Student: The target is the probable chemoreceptor glutamine deamidase CheD from Pseudomonadota: MIATSTTSTVRTVRQTIMQGEARASADERVIMSTVLGSCVATCLYDPIARVGGMNHYLLAKPLDQSVACSDGSYGLYLMELLINEMLKLGADKRRMKARLYGGANMSAGLSRIGSENAAFARQFLRDEAIQTVFEDLEGSNARRIEFSPVNGLVRARTVVGEAVPSIKPINLTKDNPRGGSQGQLGDVDLF

The starting design is a 63-residue minibinder: ESLREKRMKLMKKIMKAVKKALKKDPDWDSMSEAEKRKKIRRLLRSFFLEMESEMEEILRRNQ

Modelled complex:
């Protein structure tokens, strides 16, 4: 049975983009969503191809690879993956527009995690000559965003007191990610 | 195995390959940050191409 997409009951396909993921789509039904504390989401859109995509990343997630590779290789992976996924759907890098969200610094006594993620995203887009048409970065509050990849539109809302997705890797239980002094900042901001 | 888990395994494979290639570069410690970023990006694009069929297989199987 073929359902027409022009009916008033068109079904939306929601995709939650978790930390560490990048997705692209040309499907008019898709809405990509995420919740951002200190992490940053990049929303890319090619208005001619009508292809968009979103990633969600956190530079402070320590992997041994980052020690050997240094300098944000995890973030670079997610940026290049996002771009690659869009290219496979017919996007052209020279036409891509970017919107950036997140990077909050949510604990008043501990700063910089969100701002560092934001700085990386800005630097990447400058280096790649991808036009940033909008930024809603830093500040002190988490954000929920919804992105229509085909239309290039983002809605953002401030989040107060909502639960956040778990992002803990399986090896976190053996480390002391929060030293003895102010460990709660890391957990609150790492989403 | 879920799609999310398969994607994470592929990411780890690619990141390990990048790390290995960077350890072999004798000029790494003398590169600027901008040069390091460009090197990493070129390696990533190369590995994405090499692993294209594996990535497509993962996406196809979990549609």
């Amino acid at each position: 049975m073929i359902a027409t997409s022009t009916t008033s009951t068109v079904r939306t396909v929601r995709q939650t983009i978790m930390q560490g993921e990048a997705r692209a789509s040309a499907d008019e039904r898709v809405i990509m969503s995420t919740v951002l504390g200190s992490c940053v989401a990049t929303c890319l859109y090619d208005p001619i191809a009508r292809v968009g995509g979103m990633n969600h990343y956190l530079l402070a997630k320590p992997l041994d690879q980052s020690v050997a590779c240094s300098d944000g290789s995890y973030g670079l992976y997610l940026m290049e993956l996002l771009i690659n996924e869009m290219l496979k759907l017919g996007a052209d890098k020279r036409r891509m527009k970017a919107r950036l969200y997140g990077g909050a610094n949510m604990s008043a006594g501990l700063s910089r995690i969100g701002s560092e993620n934001a700085a990386f995203a800005r630097q990447f887009l400058r280096d790649e000559a991808i036009q940033t048409v909008f930024e809603d970065l830093e500040g002190s509050n988490a954000r929920r965003i919804e992105f229509s990849p085909v239309n290039g539109l983002v809605r953002a809302r401030t989040v107060v007191g909502e639960a956040v997705p778990s992002i803990k890797p399986i090896n976190l239980t053996k480390d002391n990610p929060r030293g003895g002094s102010q460990g709660q900042l890391g957990d609150v901001d790492l989403f | 195995e879920s799609l999310r888990e398969k994607r994470m395994k592929l990411m780890k494979k690619i990141m390990k390959a990048v790390k290995k290639a960077l350890k072999k570069d004798p000029d790494w410690d003398s590169m600027s940050e901008a040069e390091k970023r460009k090197k990493i990006r070129r390696l990533l694009r190369s590995f994405f191409l090499e692993m294209e069929s594996e990535m497509e297989e993962i996406l196809r199987r979990n549609q």

Where does it sit?

Tutor: Mainly on a helical face of the target, where Leu76, Tyr77 and Leu81 offer hydrophobic surface beside acidic Glu80, Asp127 and Glu128. The binder's first helix lays Met11, Ile14 and Met15 against Tyr77. Its second contributes Ile40, Leu44 and Phe48 for packing, and Arg37, Arg41 and Arg45 for salt bridges. Every structure and binding effect here is computed, not measured.

Student: Does M11F+F48M impair binding?

Tutor: Yes, predicted binding is greatly impaired. Binder Phe11 adds target Val67 to methionine's contacts with Tyr74 and Tyr77, while Met48 loses the phenylalanine's contact with Asn84. The pose shifts, and binder Ile14 and Met15 leave Tyr77. The rigid new ring may displace the first helix, but either substitution could be responsible.

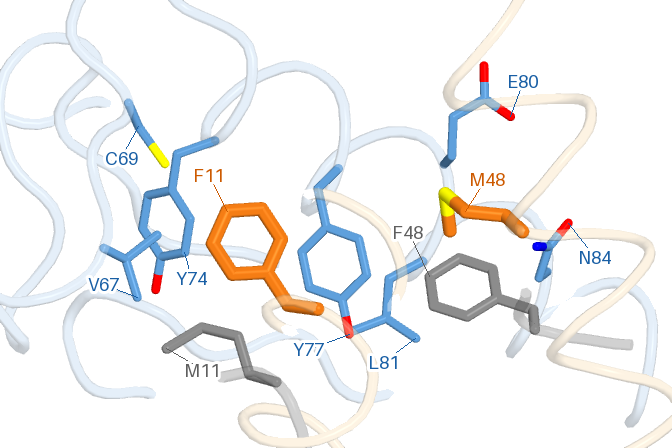
M11F+F48M near target Tyr74, Tyr77 and Asn84, with old side chains gray, new ones orange and target residues blue. Throughout, dashed lines are the polar contacts of just the one model drawn; the text goes by what most predictions agree on, which may be fewer bonds.

Student: Is R7Y+M15F beneficial, detrimental or neutral?

Tutor: Strongly detrimental in the prediction. Binder Arg7 lies near the like charge of target Arg23, and Met15 rests against Ser73 and Tyr77. With aromatic rings at both positions, no reliable placement emerges. Crowding is possible, but there are no trustworthy new contacts to show it.

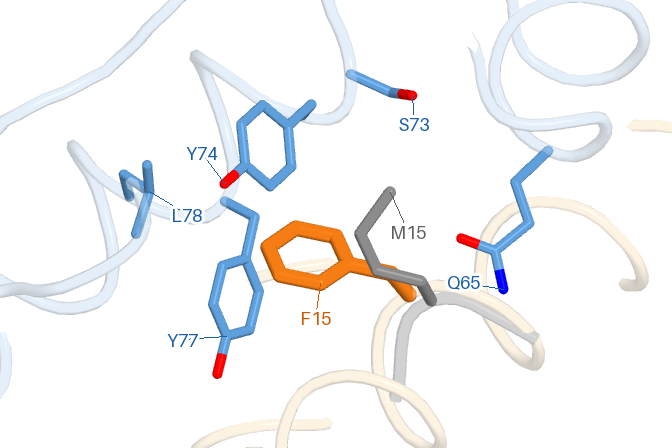
M15F overlaid on the working design's pose, near target Ser73, Tyr74 and Tyr77.

Student: Would R41G make the binder lose its grip?

Tutor: Yes, its predicted grip loosens sharply. Binder Arg41 lies against target Leu76, Glu80 and Phe124 and pairs with Glu128. Glycine offers neither packing nor charge, and tends to destabilize helices. Any of these could explain why the variant finds no convincing position.

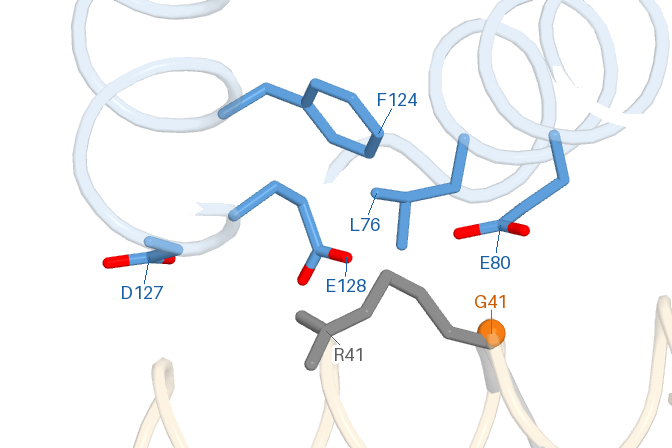
R41G overlaid on the working design's pose, near target Leu76, Phe124 and Glu128.

Student: Does M8D impair binding?

Tutor: Yes, severely, according to the prediction, and the binder's placement becomes uncertain. Met8, on its first helix, has no consistent contact with the target, so the contacts don't explain this.

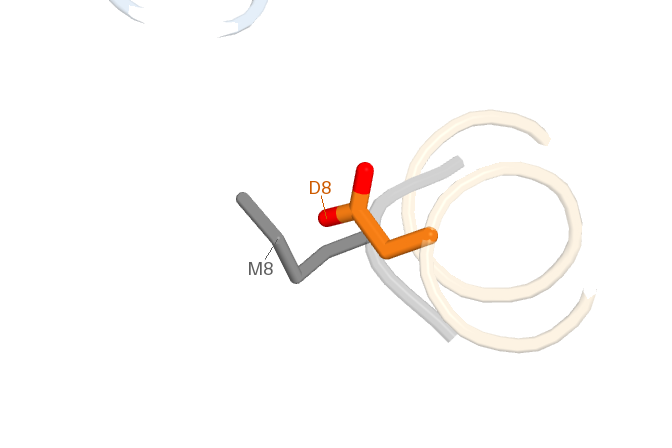
M8D, with no target residue near enough to draw.

Student: How would you label R4Y+M15N?

Tutor: Detrimental, by a large predicted margin, with no dependable pose. Tyrosine cannot keep binder Arg4's salt bridge to target Glu21, and asparagine is a short, polar replacement for Met15 beside Tyr77. Either loss could matter.

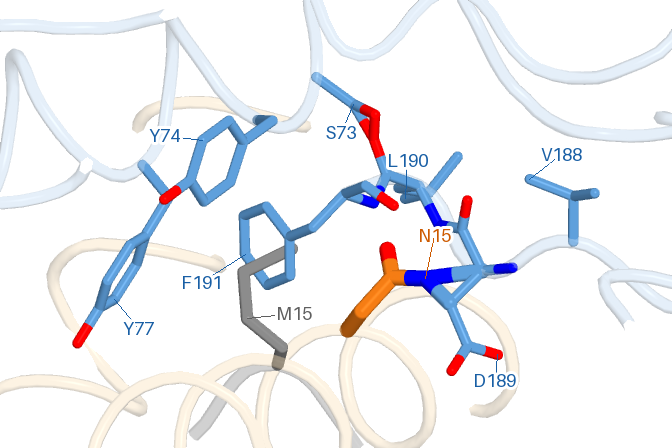
M15N with target Ser73, Tyr74, Tyr77 and the stretch from Val188 to Phe191.

Student: Would I40K+R45L loosen the hold?

Tutor: Yes, the modelled hold is far weaker and the binder has no clear seat. Lysine brings a charge to where binder Ile40 meets target Ser73 and Leu76, while leucine removes the charge that pairs Arg45 with Glu80. Both look like chemical mismatches, though their effects can't be separated.

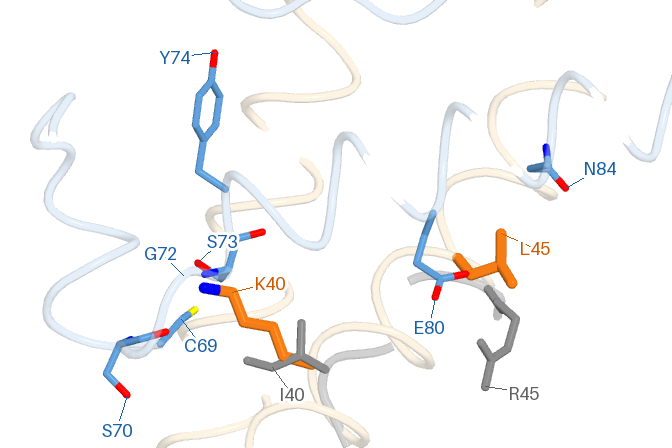
I40K+R45L overlaid on the working design's pose, near target Ser73 and Glu80.

Student: Does K19N+L44I hurt binding?

Tutor: Yes, predicted binding falls a long way, leaving no credible pose. Binder Lys19 has no lasting target contact, whereas Leu44 nestles among Leu76, Tyr77 and Glu80. Isoleucine branches closer to the backbone and may fit poorly there, although asparagine could also weaken the first helix. The working design is still the starting sequence.

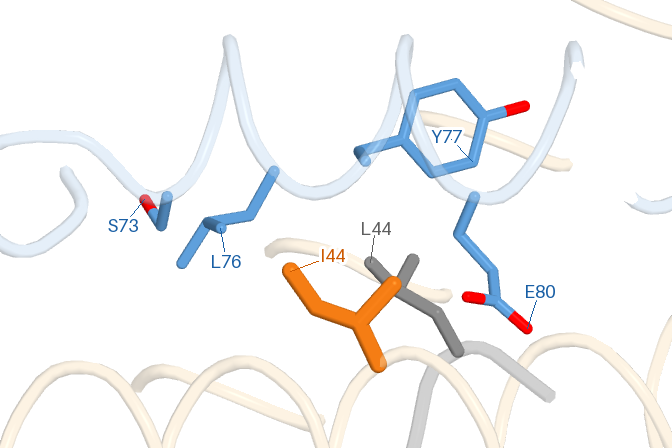
L44I beside target Leu76, Tyr77 and Glu80.

Student: Which label fits M15L?

Tutor: Beneficial, with a large predicted gain. Binder Leu15 keeps methionine's contacts with target Ser73 and Tyr77 and adds Val67 and Tyr74. Elsewhere, binder Arg4 meets Met18, Met11 meets Val67, and Lys12 pairs with Asp64. Leucine is compact, hydrophobic and comfortable in a helix, so it probably seats this helix more snugly. This becomes the working design.

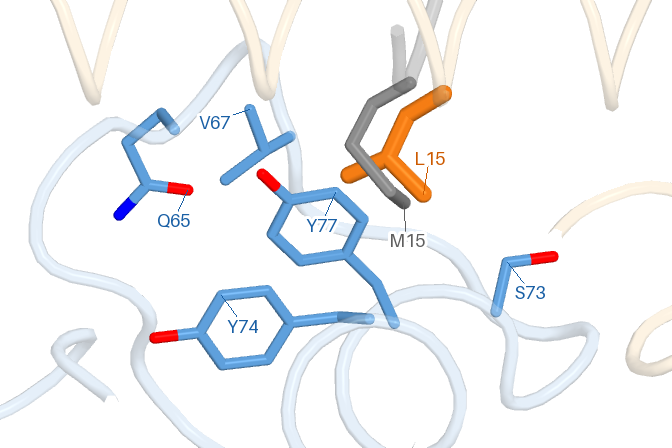
M15L among target Val67, Ser73, Tyr74 and Tyr77.

Student: Would R7S+R37N cost it grip?

Tutor: Yes, a great deal, in the prediction. Binder Ser7 leaves the vicinity of target Arg23 and finds no regular partner. Arg37 packs against Leu76 and Gln123 and pairs with Asp127, but Asn37 instead hydrogen-bonds to Asn171 and the backbone of Leu172, in a different pose. Losing the salt bridge may help dislodge the binder, and new hydrogen bonds need not mean a better interface.

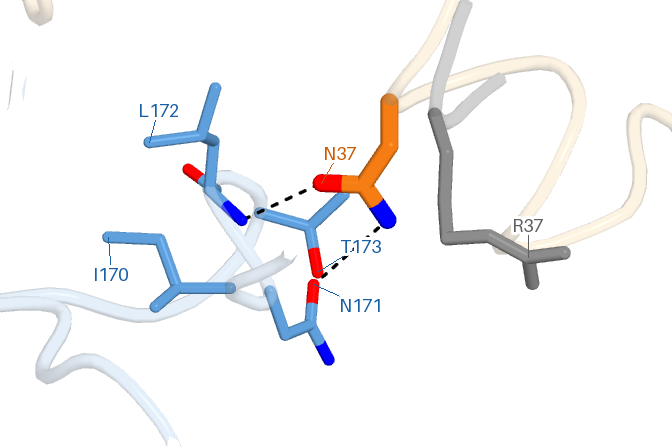
R37N near target Asn171 and Leu172, with the earlier binder superimposed.

Student: Does R7E+L44F impair binding?

Tutor: Yes, predicted binding is much poorer, and no pose can be trusted. Glutamate at binder position 7 might suit target Arg23, but Glu21 is also in that region. Phenylalanine may be too bulky for Leu44's place between Leu76 and Tyr77. Both explanations are guesses.

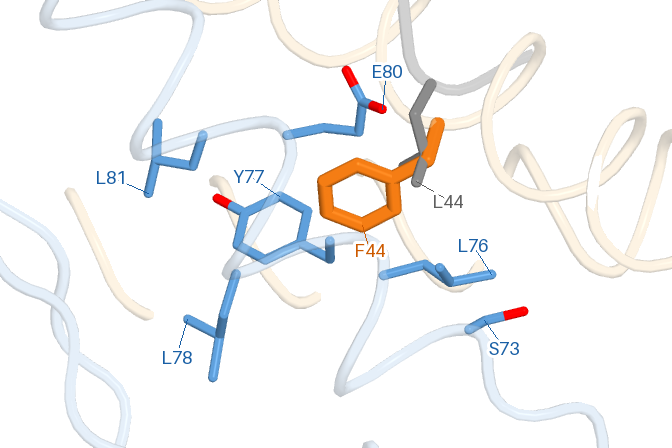
L44F overlaid on the working design's pose, near target Leu76, Tyr77 and Glu80.

Student: Beneficial, detrimental or neutral for R45H+N62E?

Tutor: Heavily detrimental, as modelled, with the placement unresolved. Despite sitting near target Lys93, binder Arg45 now bridges to Glu80 and Glu128, which a shorter, mostly neutral histidine would struggle to do. Binder Asn62 touches Arg23, and any attraction glutamate offers there isn't enough.

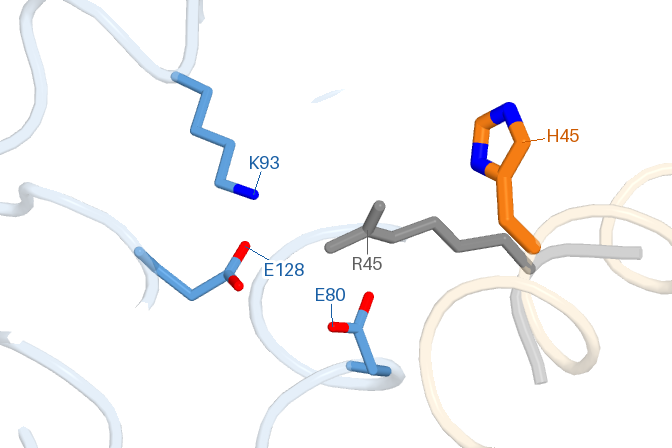
R45H overlaid on the working design's pose, near target Glu80, Lys93 and Glu128.

Student: Would M11A+N62A weaken its grip?

Tutor: No, the predicted grip tightens. Binder Ala11 keeps target Tyr77 but gives up methionine's contacts with Val67 and Tyr74. Ala62 trades packing against Arg23 for a backbone hydrogen bond to it. Binder Arg7 takes over the Glu21 salt bridge from Arg4, which also leaves Met18, and Glu52 loses a bridge to Lys88. Alanine's small size and helix preference may help the binder settle, though neither substitution can claim the gain alone. Both enter the working design.

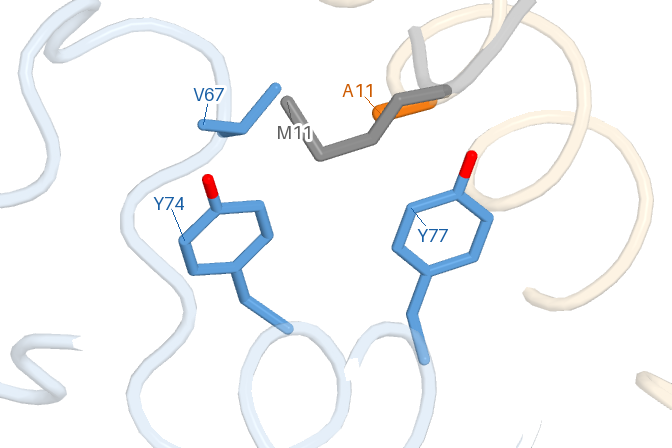
M11A beside target Val67, Tyr74 and Tyr77.

Student: Does M8D+L59R impair binding?

Tutor: No, it improves predicted binding. Binder Met8 only grazes target Leu63 and Tyr74, and Asp8 has no steady partner. Leu59 just brushes Leu81 and Glu85, whereas Arg59 lies along Glu85 and Lys88 and forms a salt bridge with Glu85. Binder Glu52 also regains its bridge to Lys88. A long, positive side chain plausibly suits this charged edge, but Arg59 isn't tested alone. Both are carried forward, even though M8D by itself fares badly in the starting sequence.

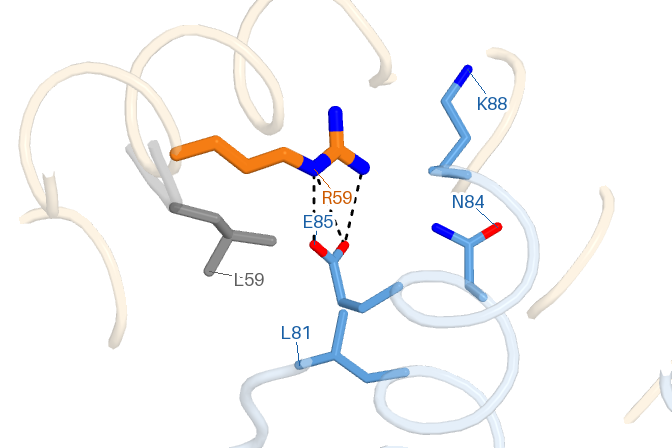
L59R near target Leu81, Glu85 and Lys88.

Student: What label does R41G get in this background?

Tutor: Detrimental, again with a large predicted loss. Binder Arg41 now pairs with both target Asp127 and Glu128, besides its packing. Gly41 holds no contact, the pose shifts, and binder Arg45 loses Glu128 too. That argues for Arg41 as an anchor.

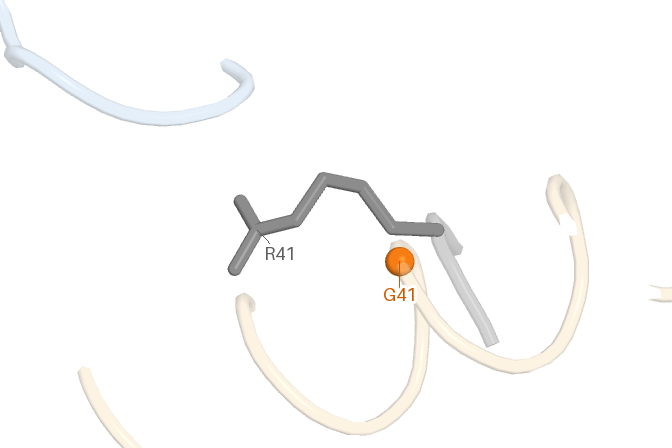
R41G with the earlier binder superimposed and no target residue near enough to draw.

Student: Would L10R loosen the grip?

Tutor: Yes, considerably, in the prediction. At binder position 10, leucine and arginine alike only skim target Tyr77, yet Arg59 loses its contacts with Glu85 and Lys88. The local contacts don't explain that. Perhaps Leu10 helps hold the binder's helices together.

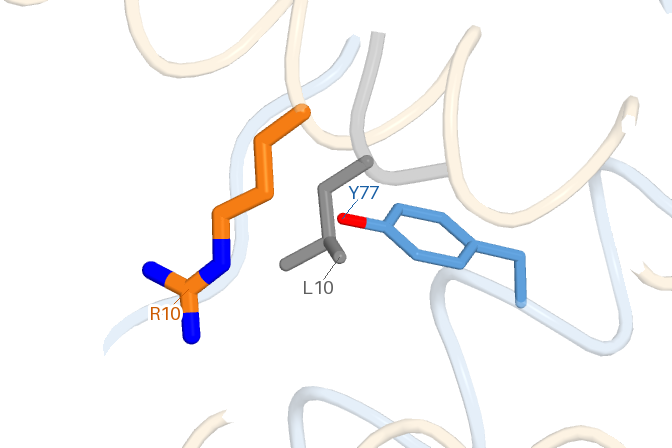
L10R beside target Tyr77.

Student: Is R7N+F48H harmful to binding?

Tutor: Yes, the computed loss is large, with no settled pose. Asparagine gives up binder Arg7's salt bridge to target Glu21. Histidine is smaller and more polar than Phe48, which spans Tyr77, Glu80, Leu81 and Asn84, so it probably covers that patch less well. The loss could come from either.

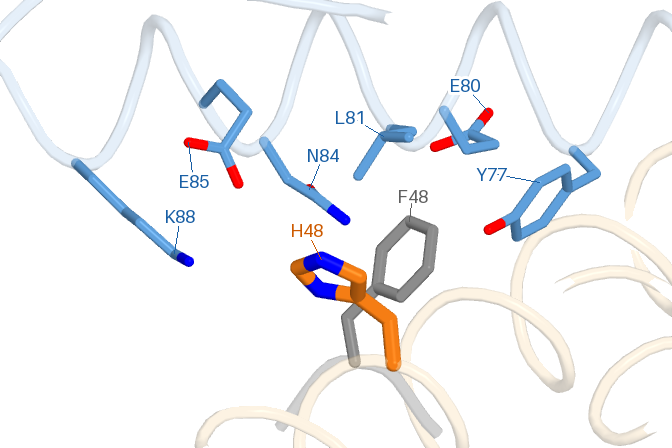
F48H among target Tyr77, Glu80, Leu81 and Asn84.

Student: How would you classify K19F+R37Y?

Tutor: Detrimental, with a plain but not drastic predicted loss. Binder Lys19 hardly reaches target Ala68, while Phe19 packs against Ala68 and Ser73. Tyr37 keeps arginine's contact with Leu76 and touches Asp127, but cannot form the salt bridge, and binder Arg41 loses its own bridge to Asp127. The extra packing seems not to repay the lost charge pairing.

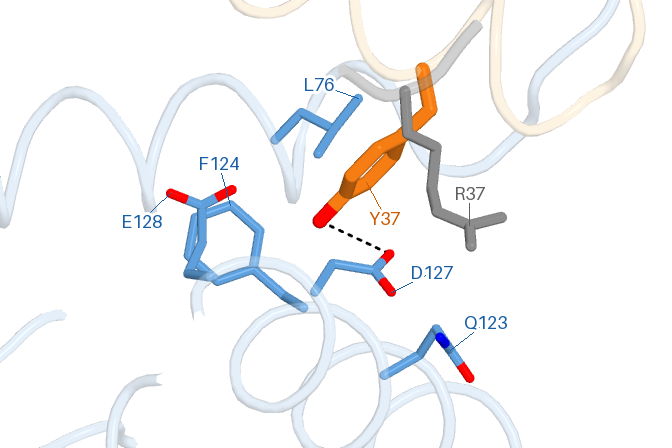
R37Y near target Leu76, Gln123 and Asp127.

Student: Would E52S+M55L make it lose grip?

Tutor: No, the predicted grip stays about the same. Binder Ser52 gives up glutamate's salt bridge to target Lys88, and Leu55, like methionine, only brushes Leu81 and Asn84. That bridge appears dispensable, unless leucine compensates. The working design is unchanged.

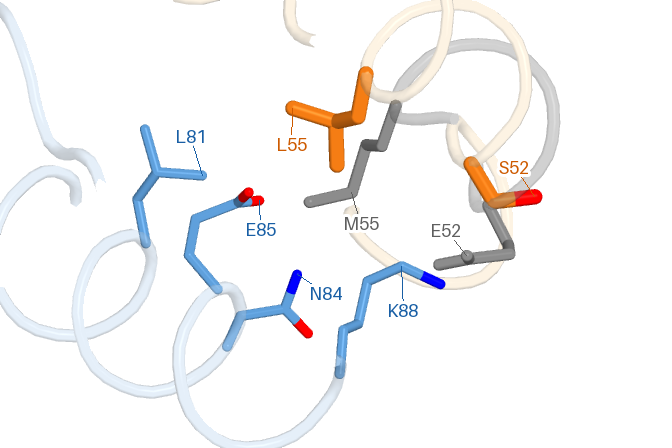
E52S+M55L near target Leu81, Asn84 and Lys88.

Student: Which design comes out best overall?

Tutor: The one carrying M8D+M11A+M15L+L59R+N62A, with a confidently modelled interface and far better predicted binding than the start: ESLREKRDKLAKKILKAVKKALKKDPDWDSMSEAEKRKKIRRLLRSFFLEMESEMEEIRRRAQ

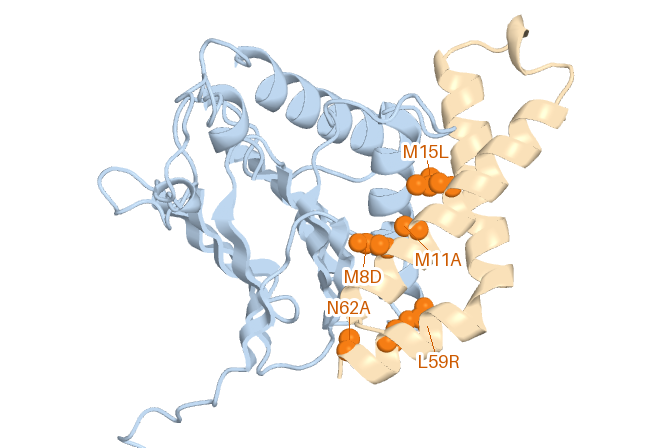
The final complex, with the target pale blue, the binder pale orange and side chains that differ from the start as orange spheres.

Student: So what does this target want from a binder?

Tutor: The predictions favor well-fitted hydrophobic side chains over target Leu76, Tyr77 and Leu81. On the binder's first helix, that means leucine at 15, the clearest single gain, beside Ile14, with alanine sufficient at 11. On the second, it means keeping Ile40, Leu44 and Phe48.

Around that patch, they favor arginines facing the target's acids: binder Arg37 to Asp127, Arg41 to Asp127 and Glu128, Arg45 to Glu80 and Glu128, Arg7 to Glu21, and Arg59 to Glu85. The case is firmest for Arg41, since the others change only in pairs. Binder Glu52 seems optional.

They disfavor removing those arginines, putting aromatic rings at binder positions 11, 15 or 44, and placing polar or charged groups at 15, 40 or 48, though this evidence also comes mostly from paired substitutions. Arginine at 10 is disfavored too, so a position that hardly meets the target is not necessarily free to change.